The target was the acyl carrier protein from Streptomyces.

Target sequence: MPGTTGQRTESRQAALQDWLTTEIAQLLGTEPQDIDRSAAFGEYGLESISGLTLAAAIEDHLGIEVDPTVVWDHPSIDALATHLIEAQAATS

Starting antibody Fv, numbered sequentially along each chain: VH: QVQLVQSGAEVKKPGASVKVSCKGSGYTSKFYLDHWVRQAPGQRLEWIGEIIPVNGNTYYNQKFKGRVTLTVDISASTAYMELSSLRSEDTAVYYCARLYVRRRYYDYTVVWGQGTLVTVSS VL: DVVMTQSPLSLPVTPGEPASISCRSSQSLLHSNGNIYLNWYLQKPGQSPQLLIYGVSNRYSGVPDRFSGSGSGTDFTLKISRVEAEDVGVYYCMQLLQFPYTFGQGTKVEIK

Computed backbone of the complex, before any changes:
Amino acid sequence: MPGTTGQRTESRQAALQDWLTTEIAQLLGTEPQDIDRSAAFGEYGLESISGLTLAAAIEDHLGIEVDPTVVWDHPSIDALATHLIEAQAATS
Amino acid sequence: QVQLVQSGAEVKKPGASVKVSCKGSGYTSKFYLDHWVRQAPGQRLEWIGEIIPVNGNTYYNQKFKGRVTLTVDISASTAYMELSSLRSEDTAVYYCARLYVRRRYYDYTVVWGQGTLVTVSS
Amino acid sequence: DVVMTQSPLSLPVTPGEPASISCRSSQSLLHSNGNIYLNWYLQKPGQSPQLLIYGVSNRYSGVPDRFSGSGSGTDFTLKISRVEAEDVGVYYCMQLLQFPYTFGQGTKVEIK
């Protein structure tokens, strides 16, 4: 499956993971390298207002409608990025 | 021009319940949460609890020991606070405060309702 | 509960002069995420509270730059560089680190 389409999807997912990591690091006041992408957001204290802030930032960044629950429904960077790639594809 | 309008003043007897509503208008973001705060005459502000409409999570001040219930009607942009087993010390002005998350840079819009006087007297 | 203690509780001021309000918490308000959860509110006579400062030092939208916040750990300060007549009311600090969120006693600022 190394095709142009599959490679573009993996590249977009990696870019999203990087972007999410940077946004979360800003929210937490920490460095991106200290973020565990597989850890649940609750372990960071990324809930309540910061979770809503991240969801709103995602909607703005991607230019698509995002369910406000998305951070709770997909509670890690890895899970969220996978979901967002699928949501982008369904919208286009 | 974001606005929160609360229901009108209430007079209750001890042991009764009161339900205060808080309706938002003007700004239609789905990204918000609500705090409820009260102020008894001559006293400091006191936090009652918060509700996050998108997942229904509520957090309560333990002082109220299950007497308070926060709910939302998302489609009506309306939050509710119900306080049961009322006592005279529950006499206060009750406020809702809605925190709308604004775009990028974590900028927030905070809107307060006008307050609802609840008087509990025998 | 985290206890918030303000001083002074009454602050008569002359317009044009600076004012300073102190707020102390019974424990550090620094979260492990690096943020400090301390806000300042103003309640003008007959009005609902309004947010002035969030996160120790960030002015809320529309708040004049004569208002500034500072502090760390357990000691926080709100300053008004030149008090105006419209600044009268009761000022509250509030901690948002842990439930229940709690307010200071309030500082009543009034024109003398």
């Amino acid at each position: 499956m190394p095709g142009t389409t599959g490679q573009r999807t993996e590249s977009r997912q990696a870019a999203l993971q990087d972007w999410l990591t940077t946004e979360i690091a800003q929210l937490l006041g920490t460095e991106p390298q200290d973020i565990d992408r597989s850890a649940a957001f609750g372990e960071y204290g990324l809930e309540s207002i910061s979770g809503l802030t991240l969801a709103a930032a995602i909607e703005d960044h991607l230019g698509i409608e995002v369910d406000p629950t998305v951070v709770w429904d997909h509670p890690s960077i890895d899970a969220l990025a996978t979901h967002l790639i699928e949501a982008q594809a369904a919208t286009s | 021009q974001v606005q929160l309008v609360q229901s009108g003043a209430e007079v209750k007897k001890p042991g009764a319940s009161v339900k205060v509503s808080c309706k938002g208008s003007g700004y239609t973001s789905k990204f918000y949460l609500d705090h409820w705060v009260r102020q008894a005459p001559g006293q400091r502000l006191e936090w009652i609890g918060e509700i996050i409409p998108v997942n229904g999570n509520t957090y309560y001040n333990q002082k109220f020991k299950g007497r308070v219930t926060l709910t939302v009607d998302i489609s009506a942009s309306t939050a509710y606070m119900e306080l049961s087993s009322l006592r005279s010390e529950d006499t206060a002005v009750y406020y809702c405060a809605r925190l709308y998350v604004r775009r990028r840079y974590y900028d927030y819009t905070v809107v307060w309702g006008q307050g609802t006087l609840v008087t509990v007297s025998s | 509960d985290v206890v918030m203690t303000q001083s002074p509780l009454s602050l008569p001021v002359t317009p044009g002069e600076p004012a300073s309000i102190s707020c102390r918490s019974s424990q550090s308000l620094l979260h492990s995420n690096g943020n400090i959860y301390l806000n300042w509110y103003l309640q003008k006579p007959g009005q609902s509270p309004q947010l002035l400062i969030y996160g120790v030092s960030n002015r809320y939208s529309g708040v004049p730059d004569r208002f500034s916040g500072s502090g760390s750990g357990t000691d926080f300060t709100l300053k008004i560089s030149r008090v105006e007549a419209e600044d009268v009311g009761v000022y509250y600090c509030m901690q948002l680190l842990q439930f229940p969120y709690t307010f200071g006693q309030g500082t009543k600022v009034e024109i003398k």

All structures and outcomes here were computed predictions, and none was confirmed by experiment.

The first candidate combined heavy-chain Y106F and Y108I in CDR-H3, where Y106 lay against the target's T53 and Y108 against its I49. The predicted effect on binding was neutral, so the starting design remained the current lead. F106 met the target's L27 instead, and I108 had no lasting partner. A gain at one position may have masked a loss at the other.

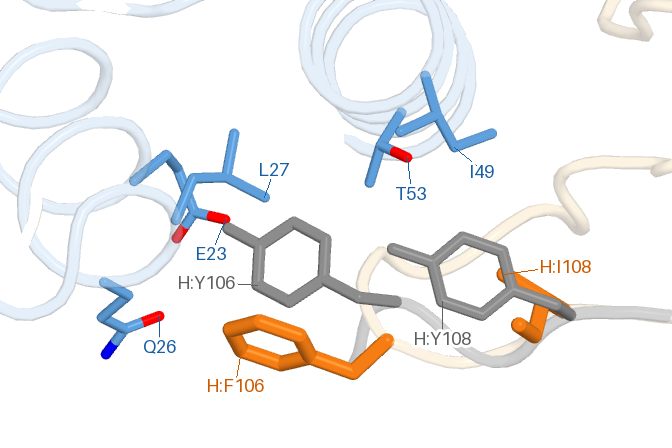
Heavy-chain Y106F and Y108I near target L27, I49 and T53, with old side chains gray, new ones orange and target residues blue. Each close-up shows one of several predicted models, with close polar atoms joined by dashes; the description keeps to bonds found in a majority of the models.

Heavy-chain R104Y replaced a CDR-H3 arginine that only grazed the target's D60. Its predicted affinity came out behind that of the current lead. The variant could not be placed reliably on the target. The positive charge may have helped attract this acidic surface even without close contact.

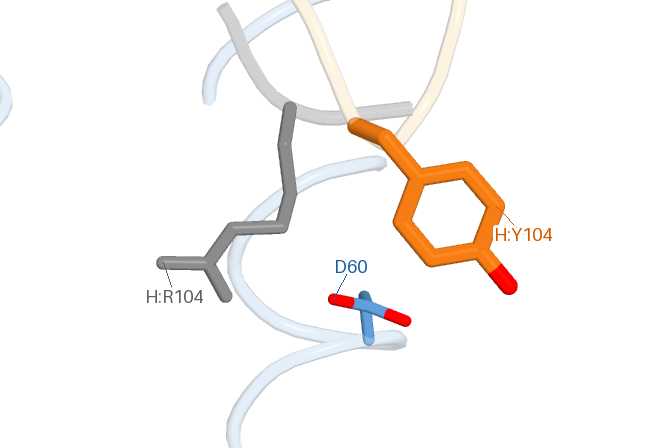
Heavy-chain R104Y beside target D60.

Heavy-chain F31L altered a CDR-H1 ring that rested on the target's A55, A56, E59 and P68. This binder was expected to bind less avidly than the current lead. Its binding geometry was uncertain, suggesting that leucine could not cover this patch as the broad, flat phenylalanine had.

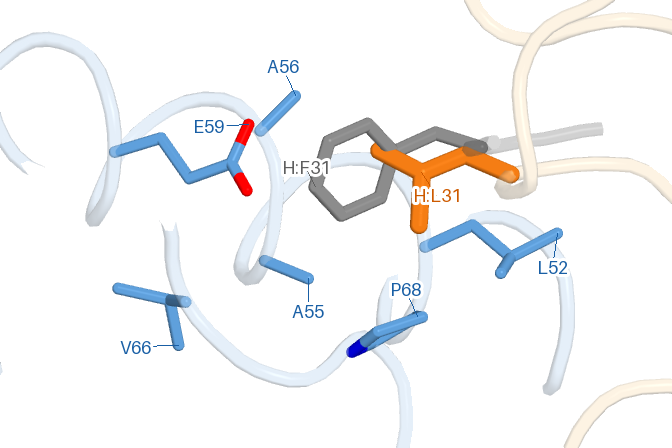
Heavy-chain F31L among target A55, A56, E59 and P68.

Heavy-chain Y32S shortened the next CDR-H1 residue, which had only brushed the target's L52. The modelled interface bound worse, and no dependable pose emerged. So faint a contact did not explain the loss, though the ring may have supported the loop's shape.

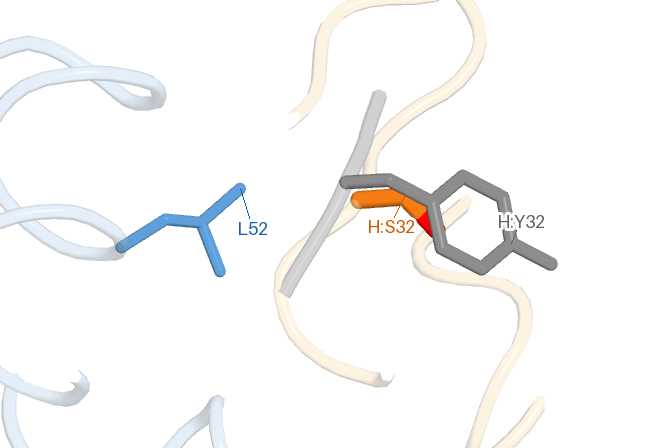
Heavy-chain Y32S beside target L52.

Heavy-chain Y32E revisited that position together with heavy-chain Y105G, at a CDR-H3 tyrosine with no regular target partner. The computed effect was unfavorable for binding, and the complex was again poorly defined. Lost ring packing, added negative charge or glycine's flexibility could each have contributed.

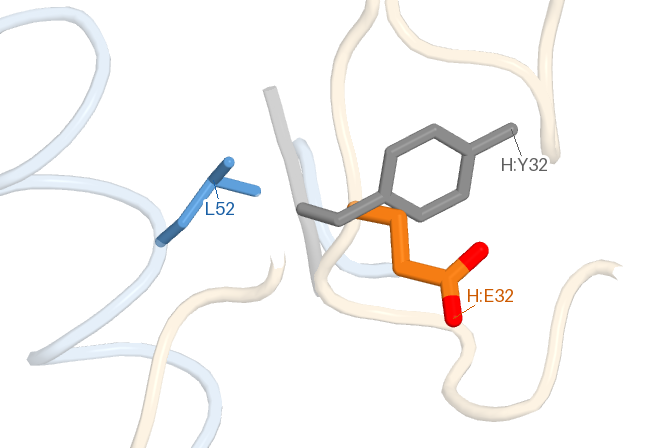
Heavy-chain Y32E beside target L52.

Light-chain N33Y enlarged a CDR-L1 residue that skimmed the target's L28 and G29. Its predicted affinity came out ahead of the current lead's, and the replacement was carried forward. Y33 settled against the target's L28, T30 and Y44, with a backbone hydrogen bond to T30. Light-chain H31 also gained packing with target Y44, while heavy-chain R103 formed a salt bridge with target E59 and heavy-chain Y106 reached target A57. The ring probably covered a partly hydrophobic patch that asparagine had left open.

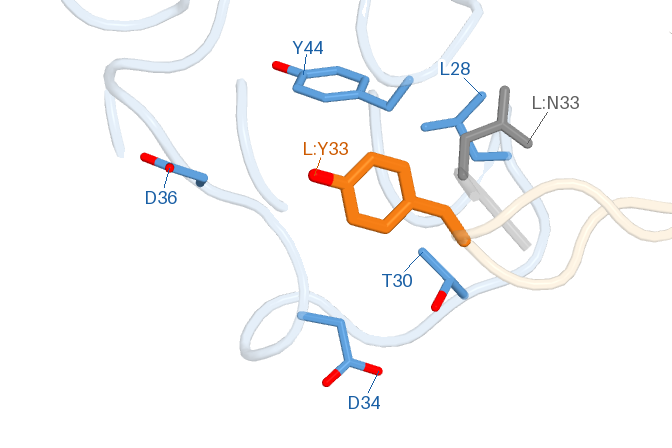
Light-chain N33Y near target L28, T30 and Y44, with the old binder laid onto the new pose.

Heavy-chain L33I moved the branch point of a CDR-H1 side chain seated against the target's S48, I49 and L52. The variant was expected to bind less avidly than the current lead. Isoleucine kept those neighbours, but packing was lost between heavy-chain Y108 and target I49, light-chain H31 and target Y44, and light-chain Y33 and target T30. Branching nearer the backbone may have nudged both chains out of position.

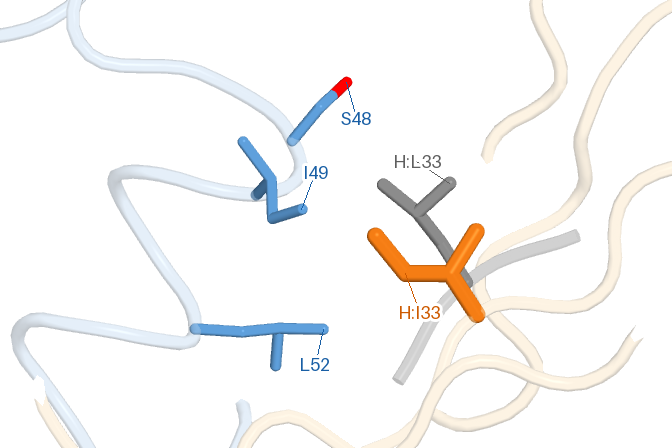
Heavy-chain L33I with target S48, I49 and L52.

The next candidate paired heavy-chain N57A in CDR-H2 with light-chain Y37L in CDR-L1. N57 had been in marginal contact with the target's W72, and Y37 with its L28 and G45. The resulting interface was predicted to bind worse. Neither new residue stayed in touch with the target, heavy-chain R103 lost its bridge to target E59, and heavy-chain Y106 left target A57. The larger side chains may have steadied the pose, but their roles were not separated.

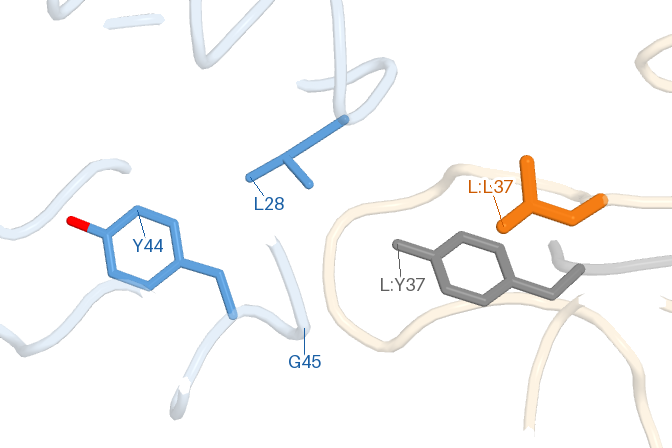
Light-chain Y37L near target L28, Y44 and G45.

Heavy-chain R102L, at a CDR-H3 position without a persistent contact, came with light-chain Y33N, which withdrew the ring from the target's L28, T30 and Y44. The predicted effect was unfavorable for binding. L102 remained unengaged, while N33 touched target Y44 and hydrogen-bonded to its backbone. Light-chain Y37 picked up target G45 and E47, but light-chain N35 lost its packing with target L28, as did heavy-chain Y106 with target A57. Given the earlier N33Y result, the reversion probably accounted for at least part of the decline.

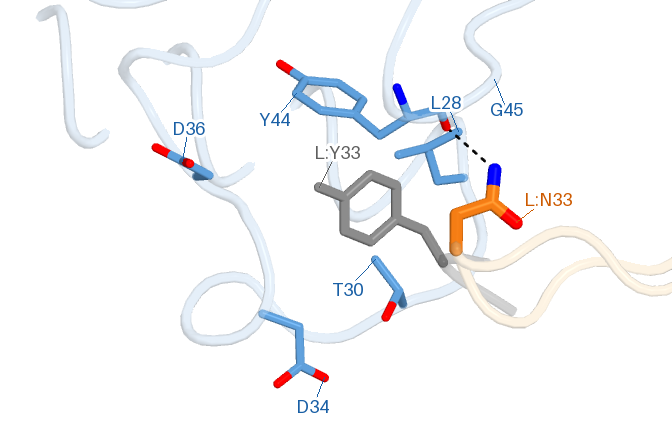
Light-chain Y33N near target L28, T30, Y44 and G45.

Light-chain L96T put a small polar residue at a CDR-L3 position that had no consistent target contact. Set against the current lead, its computed affinity came out ahead, and it was kept alongside N33Y. T96 only just reached the target's E47. Light-chain Y37, however, now lay against that glutamate and hydrogen-bonded to the backbone of target G45, and heavy-chain R103 bridged to target D60. Heavy-chain Y106 gave up target A57, and light-chain Y33 its packing with target T30. Removing leucine's bulk plausibly let the target's acidic loop sit closer.

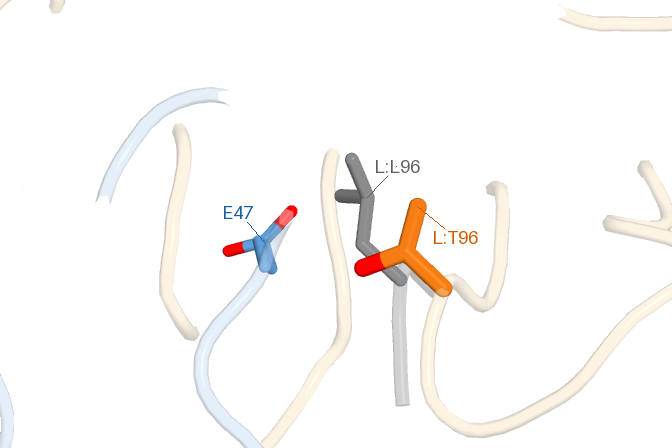
Light-chain L96T beside target E47.

Light-chain H31Q replaced a CDR-L1 histidine that leaned on the target's Y44 and G45 and hydrogen-bonded to their backbone. The variant was expected to bind about as avidly as the current lead and was not retained. Q31 made only glancing contact with target E43, Y44 and G45. Light-chain Y33 may have compensated by gaining packing with target T30 and D34 and a hydrogen bond to the backbone of target D36.

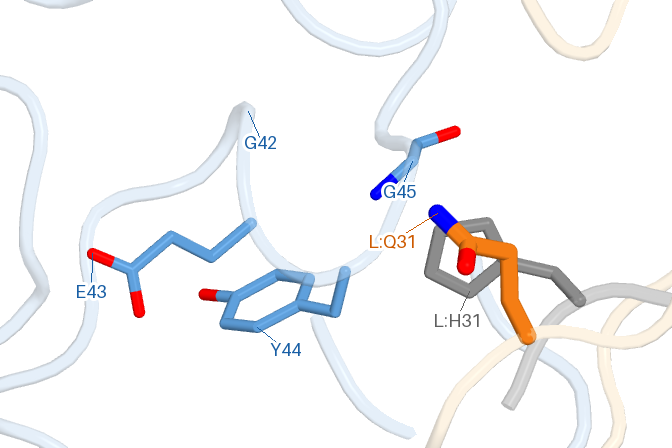
Light-chain H31Q with target E43, Y44 and G45.

Heavy-chain N57L placed a hydrophobic side chain where asparagine had grazed the target's W72. The modelled interface bound essentially no differently, and the current lead stood. L57 did pack against the tryptophan, and light-chain Y33 reached target E43, but these added contacts brought no evident benefit.

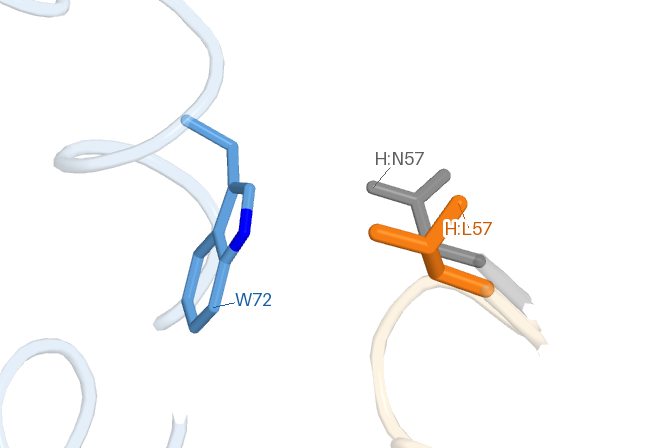
Heavy-chain N57L beside target W72.

Heavy-chain E50K reversed the charge of a CDR-H2 residue that hydrogen-bonded to the target's S48. The predicted effect was strongly unfavorable for binding. Lysine still hydrogen-bonded to that serine, so the contacts alone did not explain the drop. The site may have needed a carboxylate acceptor and poorly accommodated a longer, positively charged donor.

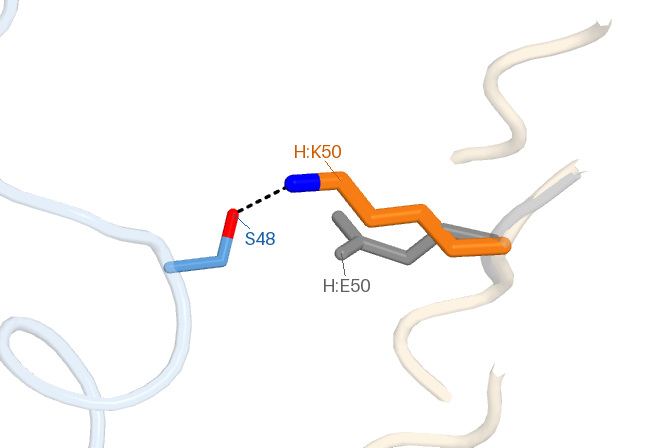
Heavy-chain E50K beside target S48.

Heavy-chain Y108L removed the CDR-H3 ring lying on the target's I49. Its predicted affinity fell behind that of the current lead. Leucine kept that contact, but heavy-chain V101 parted from target L52 and heavy-chain R103 lost its bridge to target D60. Tyrosine may have braced the loop better, although the neutral result for Y108I with Y106F, in an earlier background, argued against a strict need for a ring.

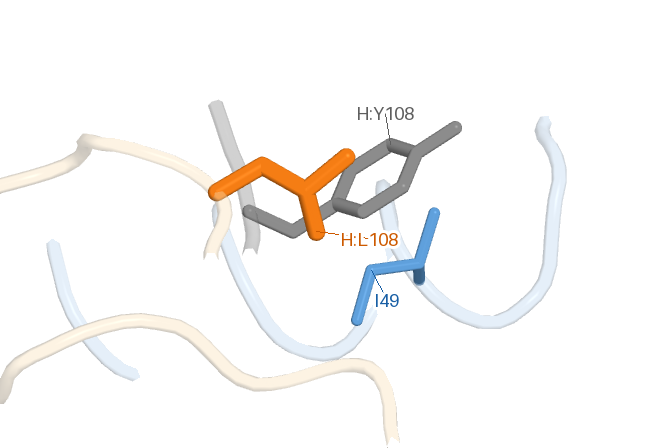
Heavy-chain Y108L beside target I49.

Light-chain Y33P exchanged the tyrosine that by then rested on the target's L28, I35 and Y44. This binder was expected to hold the target less avidly than the current lead. Proline touched target L28, T30 and Y44, but light-chain H31 lost its hydrogen bond to the backbone of target G45. Heavy-chain Y106 also shifted from the target's E23 and Q26 to its A57 and D60. Like asparagine, proline offered less surface than tyrosine, and it may also have distorted CDR-L1.

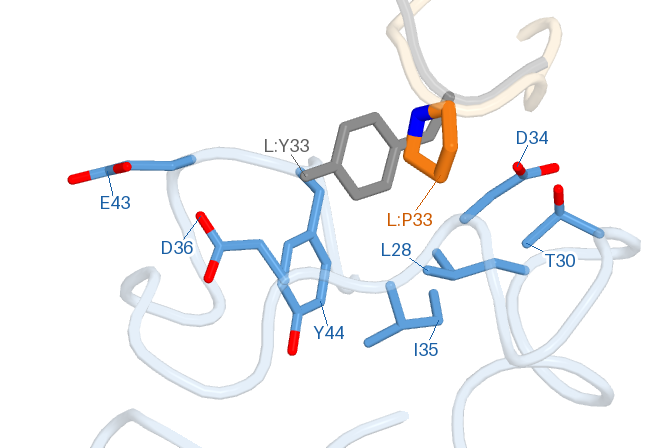
Light-chain Y33P among target L28, T30, I35 and Y44.

Heavy-chain E50I substituted a nonpolar side chain for the glutamate bonded to the target's S48. The interface was predicted to bind far worse, and no trustworthy arrangement of the complex was found. Taken with E50K, this pointed to a specific need for the carboxylate.

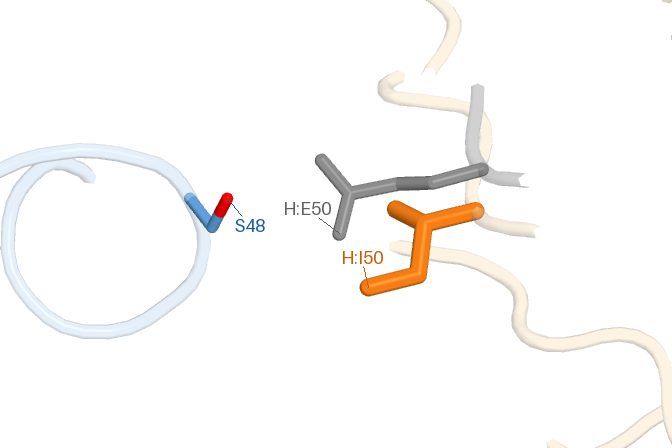
Heavy-chain E50I beside target S48.

Light-chain N35F introduced a ring at a CDR-L1 position in loose contact with the target's L28, Y44 and G45. The computed effect was strongly unfavorable for binding. F35 packed against target L28, which gave no obvious reason for so large a loss. The space may have suited only a small, polar side chain.

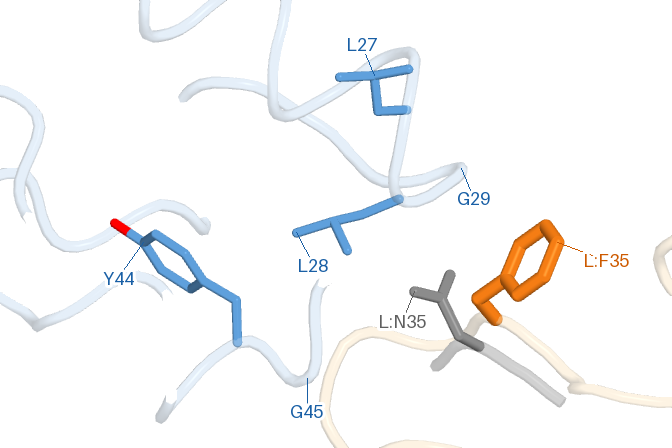
Light-chain N35F near target L28, Y44 and G45.

Heavy-chain Y106K was combined with light-chain S32R in CDR-L1. Y106 had hydrogen-bonded to the target's E23 and lain along its E23, Q26 and L27, while S32 scarcely reached its E43. Predicted affinity came out ahead of the current lead's, and both replacements were kept. K106 formed a salt bridge with target E23, R32 with target E43, and heavy-chain K30 with target E65. Better charge matching was the likely reason, though neither replacement could be credited alone.

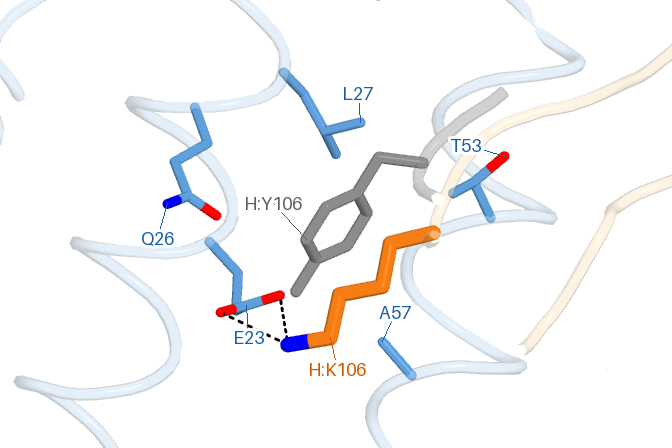
Heavy-chain Y106K near target E23, Q26 and L27.

The best design overall carried heavy-chain Y106K and light-chain S32R, N33Y and L96T, and it was predicted to bind far better than the starting antibody.

Final sequence: VH: QVQLVQSGAEVKKPGASVKVSCKGSGYTSKFYLDHWVRQAPGQRLEWIGEIIPVNGNTYYNQKFKGRVTLTVDISASTAYMELSSLRSEDTAVYYCARLYVRRRYKDYTVVWGQGTLVTVSS VL: DVVMTQSPLSLPVTPGEPASISCRSSQSLLHRYGNIYLNWYLQKPGQSPQLLIYGVSNRYSGVPDRFSGSGSGTDFTLKISRVEAEDVGVYYCMQTLQFPYTFGQGTKVEIK

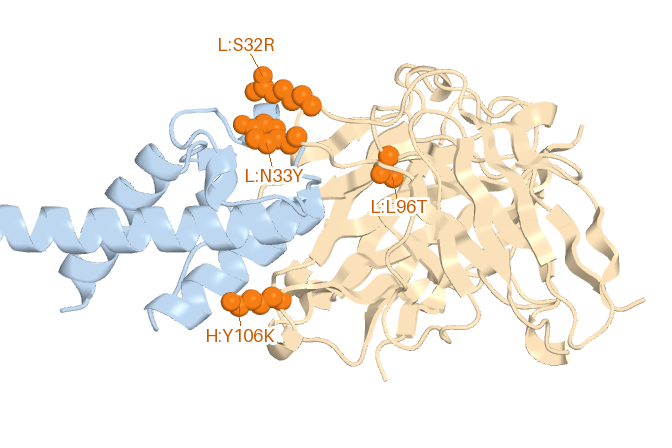
The whole final complex, with the target pale blue, the binder pale orange and the side chains that differ from the start as orange spheres.

The predictions favored a binder whose heavy chain covered the target's helical face with well-fitted hydrophobic side chains. That meant aromatic F31 over target A55, A56 and P68, L33 against target I49 and L52, and L99, V101 and Y108 around target I49, L52 and T53. Beside this patch, they strongly favored heavy-chain E50 as the hydrogen-bond partner of target S48.

On the light chain, they favored a tyrosine at position 33 against target L28, I35 and Y44, the small polar N35, and a threonine at position 96. In the final model, light-chain T96 hydrogen-bonded to target E47 and light-chain Y37 to the backbone of target G45. Long basic side chains suited the surrounding acidic residues, with heavy-chain K30 at target E65, heavy-chain R103 at target E59 and D60, heavy-chain K106 at target E23 and light-chain R32 at target E43.

The replacements most to be avoided, by prediction, were lysine or isoleucine at heavy-chain position 50 and phenylalanine at light-chain position 35. Losing light-chain Y33 or the lightly engaged heavy-chain Y32 and R104 was also disfavored, as were the seemingly mild heavy-chain F31L, L33I and Y108L. Positive charge and added bulk appeared useful only where the local surface suited them.